# Side-chain swaps in a minibinder against GrpE

A phenylalanine stands out from a helix of GrpE, the nucleotide exchange factor of DnaK, here from *Listeria welshimeri* serovar 6b. Its ring lies in a hydrophobic strip with charged and polar edges, along which a 68-residue minibinder lays two helices. All structures and binding effects described here are computed, and none is measured.

Target sequence: MSEKKNKKERLADEIEQEELNILDESEETVEEEATADALTEEQAKILELENKLDEVENRYLRMQADFENVKKRHIADRDASQKYRSQSLAEDLLPALDSFEKALATTSDQEEVKQILKGMEMVYNQILVAFEKEGIEVIPAVGEQFDPNFHQAVMQDSDENAASNEITAELQKGYKLKDRVIRPSMVKVNQ

Starting binder: MTFVEILKELIAQLKGLVAIAERDLKNAPDNEDNREYREMLIGILEALREGIKLMSEFVEKEERAANS

Backbone model:
Amino acid sequence: MSEKKNKKERLADEIEQEELNILDESEETVEEEATADALTEEQAKILELENKLDEVENRYLRMQADFENVKKRHIADRDASQKYRSQSLAEDLLPALDSFEKALATTSDQEEVKQILKGMEMVYNQILVAFEKEGIEVIPAVGEQFDPNFHQAVMQDSDENAASNEITAELQKGYKLKDRVIRPSMVKVNQ
Amino acid sequence: MTFVEILKELIAQLKGLVAIAERDLKNAPDNEDNREYREMLIGILEALREGIKLMSEFVEKEERAANS
């Protein structure tokens, strides 16, 4: 096994003597071969662990990238939801605002009716002020050019004092929340 | 329809809206992110409740007078 330790290993294996050398060297040689075999097994184990470490690192980096992508989508979804959060409430309030406008169109000589209408107008305006703070605005209509993104033409008019395609009457107010139309204005449009 | 009947329908609509706004306020936690939204909801609730109160008082007065 001087050959088994090969020419180089034999010099390096002076620590592992030939087994019998022979009595002493055989035992030391067996120990050196067992020690060399143990080092080979340890080197194979180190390589295996290094490969597993690389796999774990790559998995961690992939999971970290996936987490960052989920986090970015979550933030974007939250920001969009917060921007238009009042849309549902606004949509529910619009029929009541329409009813306020109908009631406020009432005329009367009775002072009790005049006082209640004034109080109702104050309430109506308070709702509109709260709307403006949240970015809900009345869509301009009368005197504007018809725009199908903001208005719905439900009637035609023939007014010689108005331009072609000009809105001549607002039949129902439209509202927008920031850049989103909640309800288009229902209008009469000149020929 | 009479003015009193118009007010009764409006009162019913506003009471429904109070319930919705109260639910939305309960579901909006009291933190800095929701401060302006909660202030808007509180302002709307105050307006709706005042409207209900003043219209209900007028309707009750009118109905009492009609039954005299």
């Amino acid at each position: 096994m001087s050959e088994k330790k090969n020419k180089k290993e034999r010099l390096a294996d002076e620590i592992e003597q030939e087994e019998l050398n022979i009595l002493d060297e055989s035992e030391e040689t067996v120990e050196e071969e067992a020690t060399a075999d143990a080092l080979t097994e340890e080197q194979a184990k180190i390589l295996e662990l290094e490969n597993k470490l690389d796999e774990v690192e790559n998995r961690y980096l992939r999971m970290q990238a996936d987490f960052e992508n989920v986090k970015k989508r979550h933030i974007a979804d939250r920001d969009a939801s917060q921007k238009y959060r009042s849309q549902s409430l606004a949509e529910d309030l619009l029929p009541a605002l329409d009813s306020f406008e109908k009631a406020l169109a009432t005329t009367s000589d009775q002072e009790e009716v005049k006082q209640i209408l004034k109080g109702m107008e104050m309430v109506y305006n308070q709702i509109l002020v709260a709307f403006e703070k949240e970015g809900i605005e009345v869509i301009p209509a009368v005197g504007e050019q018809f725009d199908p993104n903001f208005h719905q033409a439900v009637m035609q008019d023939s007014d010689e004092n108005a331009a072609s395609n000009e809105i001549t009457a607002e039949l129902q107010k439209g509202y927008k929340l920031k850049d989103r139309v909640i309800r288009p204005s229902m209008v009469k449009v000149n020929q | 329809m009479t003015f009193v009947e118009i007010l009764k329908e409006l009162i019913a609509q506003l009471k429904g809206l109070v319930a919705i706004a109260e639910r939305d306020l309960k579901n909006a936690p009291d933190n800095e992110d929701n401060r302006e939204y909660r202030e808007m909801l509180i302002g709307i609730l105050e307006a709706l409740r005042e409207g209900i109160k003043l219209m209900s008082e007028f309707v009750e007065k009118e109905e009492r007078a009609a039954n005299s």

Each mutant is made from the running best, initially this starting binder, and compared with it.

## F3L+I20K

The mutant F3L+I20K scores far above the start and becomes the running best. Both swaps lie in binder helix 1. I20 only grazes target L89 and D92, whereas lysine lies against both and hydrogen-bonds to target S88. Leucine at position 3 gives up most of the phenylalanine's packing on target T106, V113, I116 and L117. The polar contact is the likelier benefit, although the swaps are not separated here.

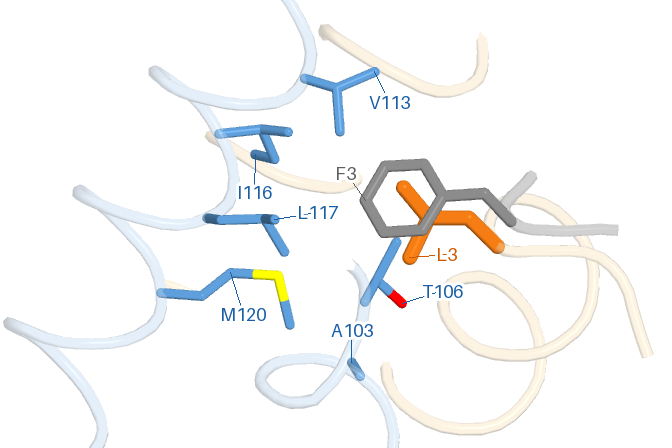
F3L beside target T106, V113, I116 and L117, with the old side chain gray, the new one orange and target residues blue. In every panel, a dashed line is a polar contact in that particular model; the text counts only contacts that most of the models share.

## E50F

E50F, in helix 2, leaves the score essentially unchanged and is not kept. Glutamate and phenylalanine both rest on target V123, so extra hydrophobic surface seems to offer little here.

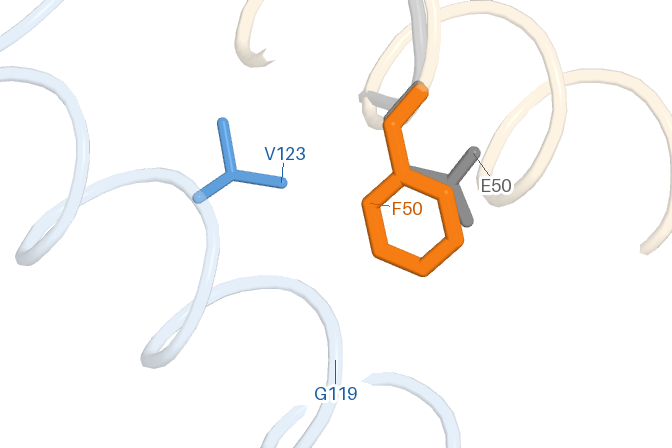
E50F with target G119 and V123.

## I6F+L14M+I44Y

I6F+L14M+I44Y brings a large predicted loss. In the running best, I6 meets target K102 and A103, L14 meets target F100, and I44 sits among target L93, I127, A130 and F131. The mutant cannot be placed reliably. Tyrosine may be too bulky and polar for that hydrophobic cluster, but any of the swaps could be responsible.

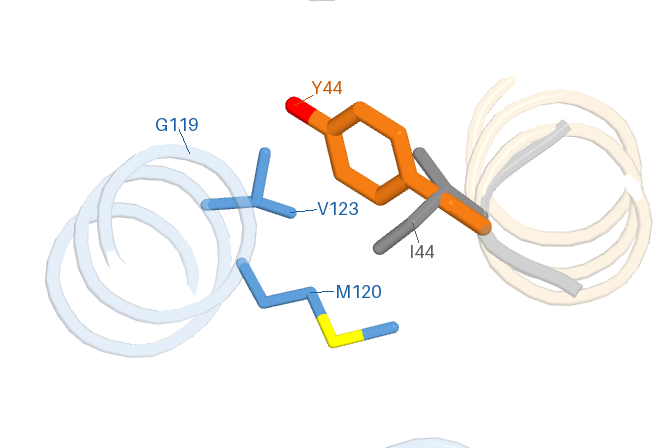
I44Y, with the old binder overlaid on the new pose, near target G119, M120 and V123.

## L10I+L17N+L54Y

L10I+L17N+L54Y is inferior by the score. Isoleucine at position 10 retains target S99 and F100 but loses A96. Binder N17 and Y54 add hydrogen bonds to the target backbone at D92 and Q115, respectively. These may not repay the cost of placing a polar amide against target L93, though the individual effects are unresolved.

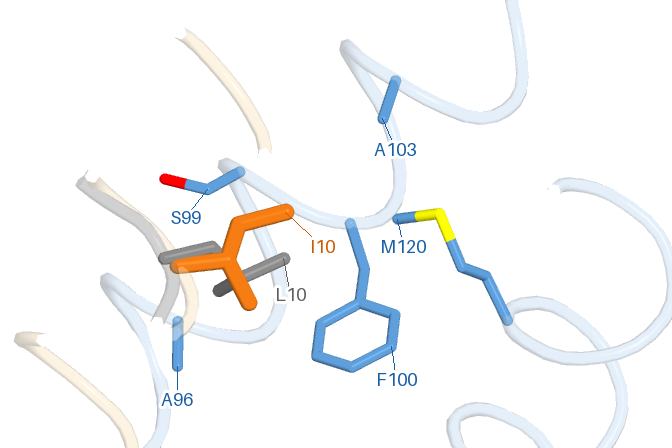
L10I with target A96, S99 and F100.

## K20R

K20R gives a slight predicted gain and is carried forward. Arginine preserves the hydrogen bond to target S88 and the packing on L89, and turns simple contact with D92 into a salt bridge. Its broad guanidinium group plausibly reaches both polar partners more easily.

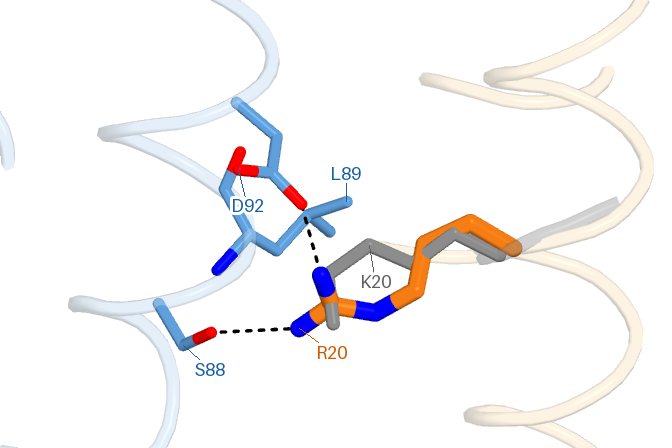
K20R with target S88, L89 and D92.

## L48F+M55F

L48F+M55F is predicted to destabilize the complex. Both helix 2 rings add contacts: F48 presses on target L93 and I127, which leucine only brushes, and F55 extends beyond target M120 to F100 and I116. Binder I44, however, loses target L93 and A130, suggesting that the added bulk displaces existing packing.

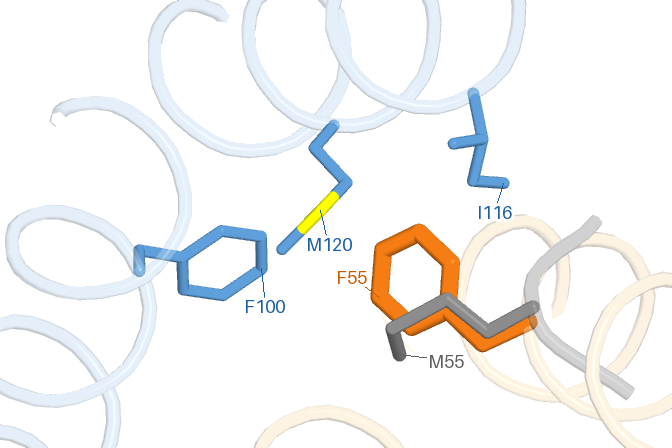
M55F with target F100, I116 and M120.

## R20V

R20V scores far below the running best. Valine scarcely reaches target L89 and D92, and forms neither the hydrogen bond to S88 nor the salt bridge. This single swap argues that the target's polar edge calls for a long side chain able to donate hydrogen bonds.

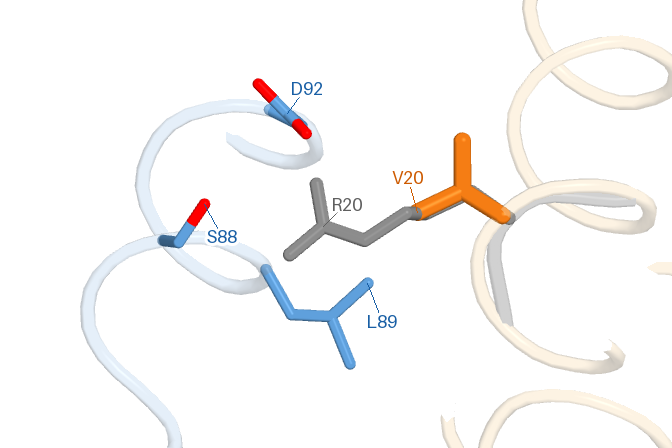
R20V with target S88, L89 and D92.

## D24E

D24E scores level with the running best and is set aside. The aspartate, in helix 1, only skims target L89, and glutamate finds no lasting partner, as befits a peripheral position.

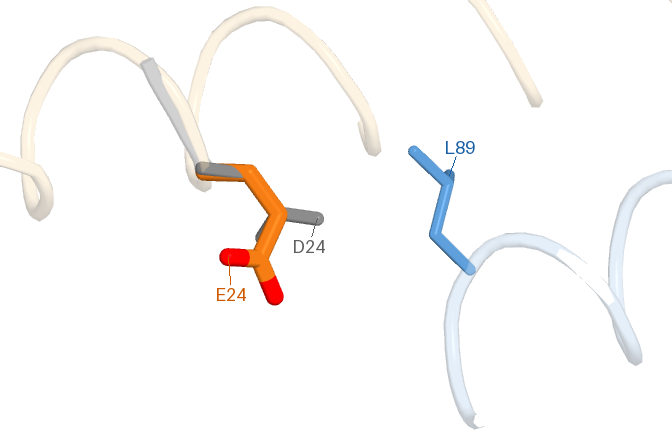
D24E with target L89.

## L10I+L48F

Pairing the swaps as L10I+L48F is expected to hurt. Position 10 again loses target A96, and as F48 settles on target L93 and I127, binder I44 again parts from L93. The repetition suggests that positions 44 and 48 compete for space, without proving which swap causes the loss.

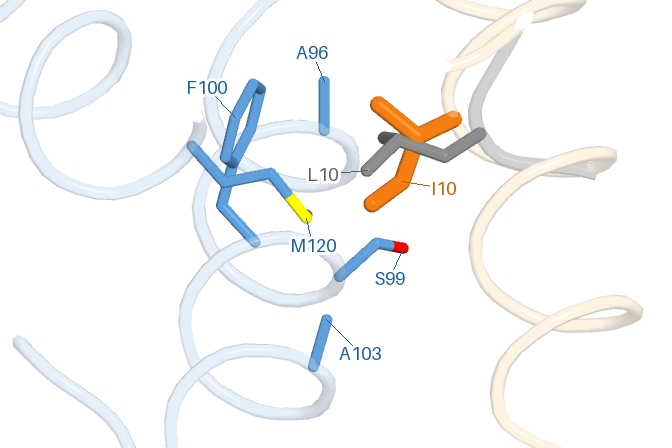
L10I beside target A96, S99, F100 and A103.

## I6M+E36T+I44L

I6M+E36T+I44L is superior by the score and becomes the running best. M6 reaches target K102 as well as A103. T36 hydrogen-bonds to target E134, replacing a glutamate that makes little contact and may be repelled by it. L44 keeps target L93 while trading A130 and F131 for L89 and I127. Each change is chemically plausible, and none can be credited alone.

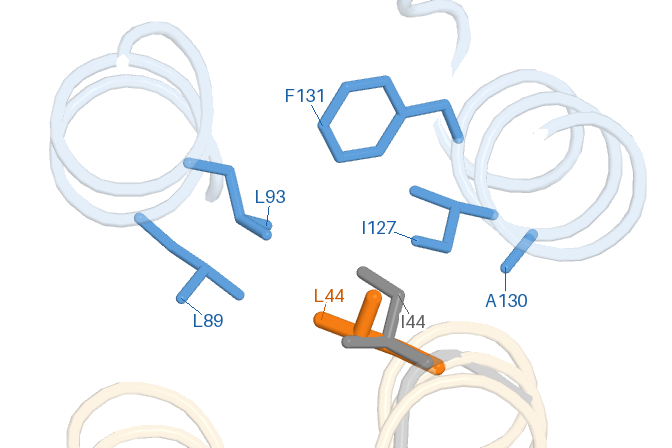
I44L among target L89, L93, I127, A130 and F131.

## L10I+N34M+F58T

L10I+N34M+F58T is predicted to be neutral and is not adopted. Position 10 once more loses target A96, M34 replaces a hydrogen bond to target R85 with packing, and T58 touches target I116 as phenylalanine does. Either L10I costs little, or its companions compensate.

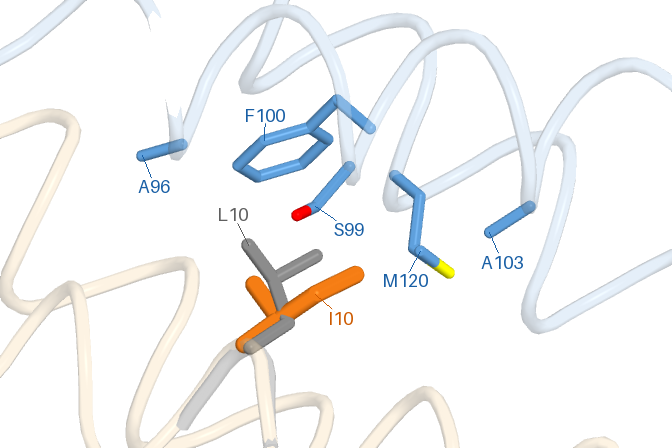
L10I near target A96, F100 and M120.

## Y37K+A47W

Y37K+A47W is predicted to destabilize the complex greatly. In the running best, Y37 lies across target R85, S86 and E134, and A47 sits against target Q126. No dependable arrangement emerges for the mutant, so explanations are tentative: lysine may be repelled by target R85, and tryptophan may not fit where alanine does.

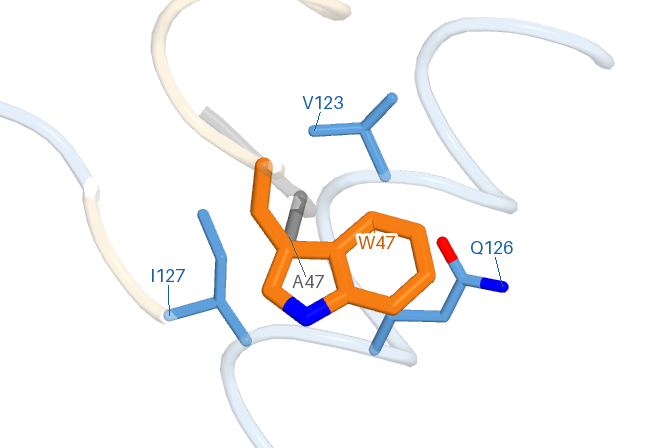
A47W with target V123, Q126 and I127.

## L3F+E32D+Y37F

With L3F+E32D+Y37F the score hardly moves, and the running best stands. F3 regains target T106, I116 and L117 alongside V113, while position 32 stays off the interface. F37 preserves the tyrosine's contacts, including a backbone hydrogen bond with target E134, which suggests that the hydroxyl is dispensable.

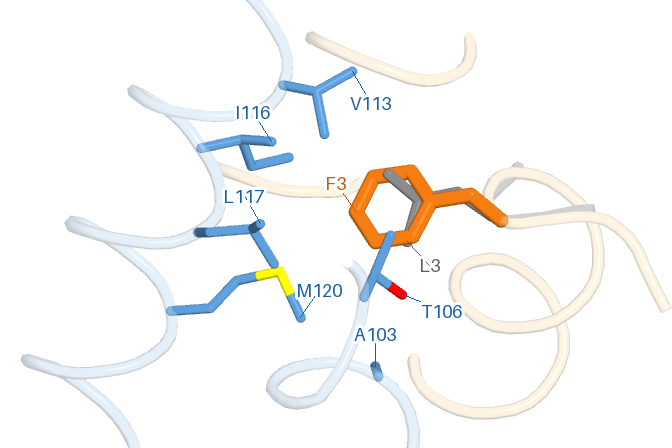
L3F with target T106, V113, I116 and L117.

## R20K+D24E+T36S

R20K+D24E+T36S is far inferior by the score. K20 still bonds to target S88 and here pairs with D92, while E24 has no stable contact. S36 bonds to the backbone of target K133 instead of to E134, and binder D33 and M40 lose contacts with target Q82 and L89, respectively. Since the differences at 20 and 24 matter little in isolation, suspicion falls on T36S or the combination, but the contacts do not explain so large a drop.

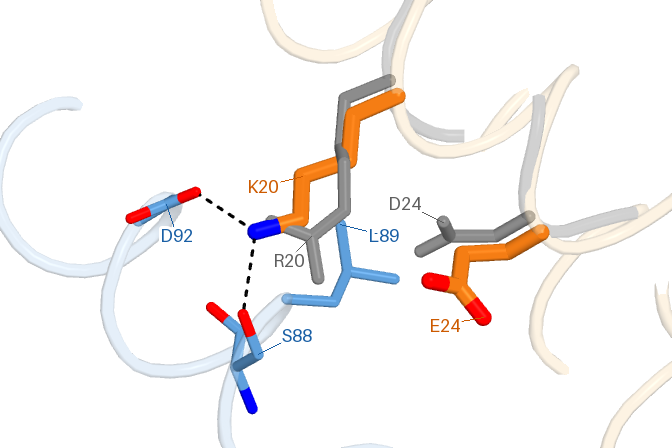
R20K and D24E with target S88, L89 and D92.

## F3L+I6M+I20R+E36T+I44L

The overall best design carries F3L+I6M+I20R+E36T+I44L and scores far above the start, with a confidently modelled interface.

Its sequence: MTLVEMLKELIAQLKGLVARAERDLKNAPDNEDNRTYREMLIGLLEALREGIKLMSEFVEKEERAANS

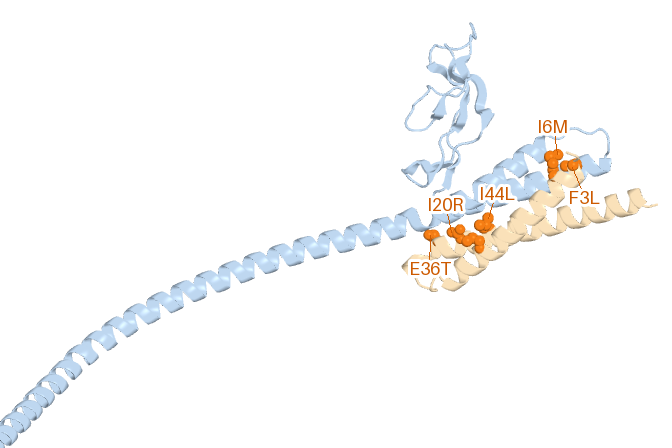
The whole complex, with the target pale blue, the binder pale orange and side chains that differ from the start as orange spheres.

The predictions favor a largely aliphatic core. Binder L10 and L14 cover target F100, binder L7 and M55 meet target M120, and binder L17, M40 and L44 line the patch around target L89 and L93. At the polar edge they favor a long, basic residue at position 20, arginine slightly over lysine, facing target S88 and D92. Methionine at 6, threonine at 36 and leucine at 44 are favored as a set, and either tyrosine or phenylalanine appears to serve at 37. Positions 3, 24 and 50 seem tolerant of the alternatives tried.

The clearest thing to avoid is a short hydrophobic residue at 20. On the weaker evidence of combined swaps, the predictions also disfavor new aromatic bulk at 44, 47, 48 or 55, a polar residue at 17 and lysine at 37.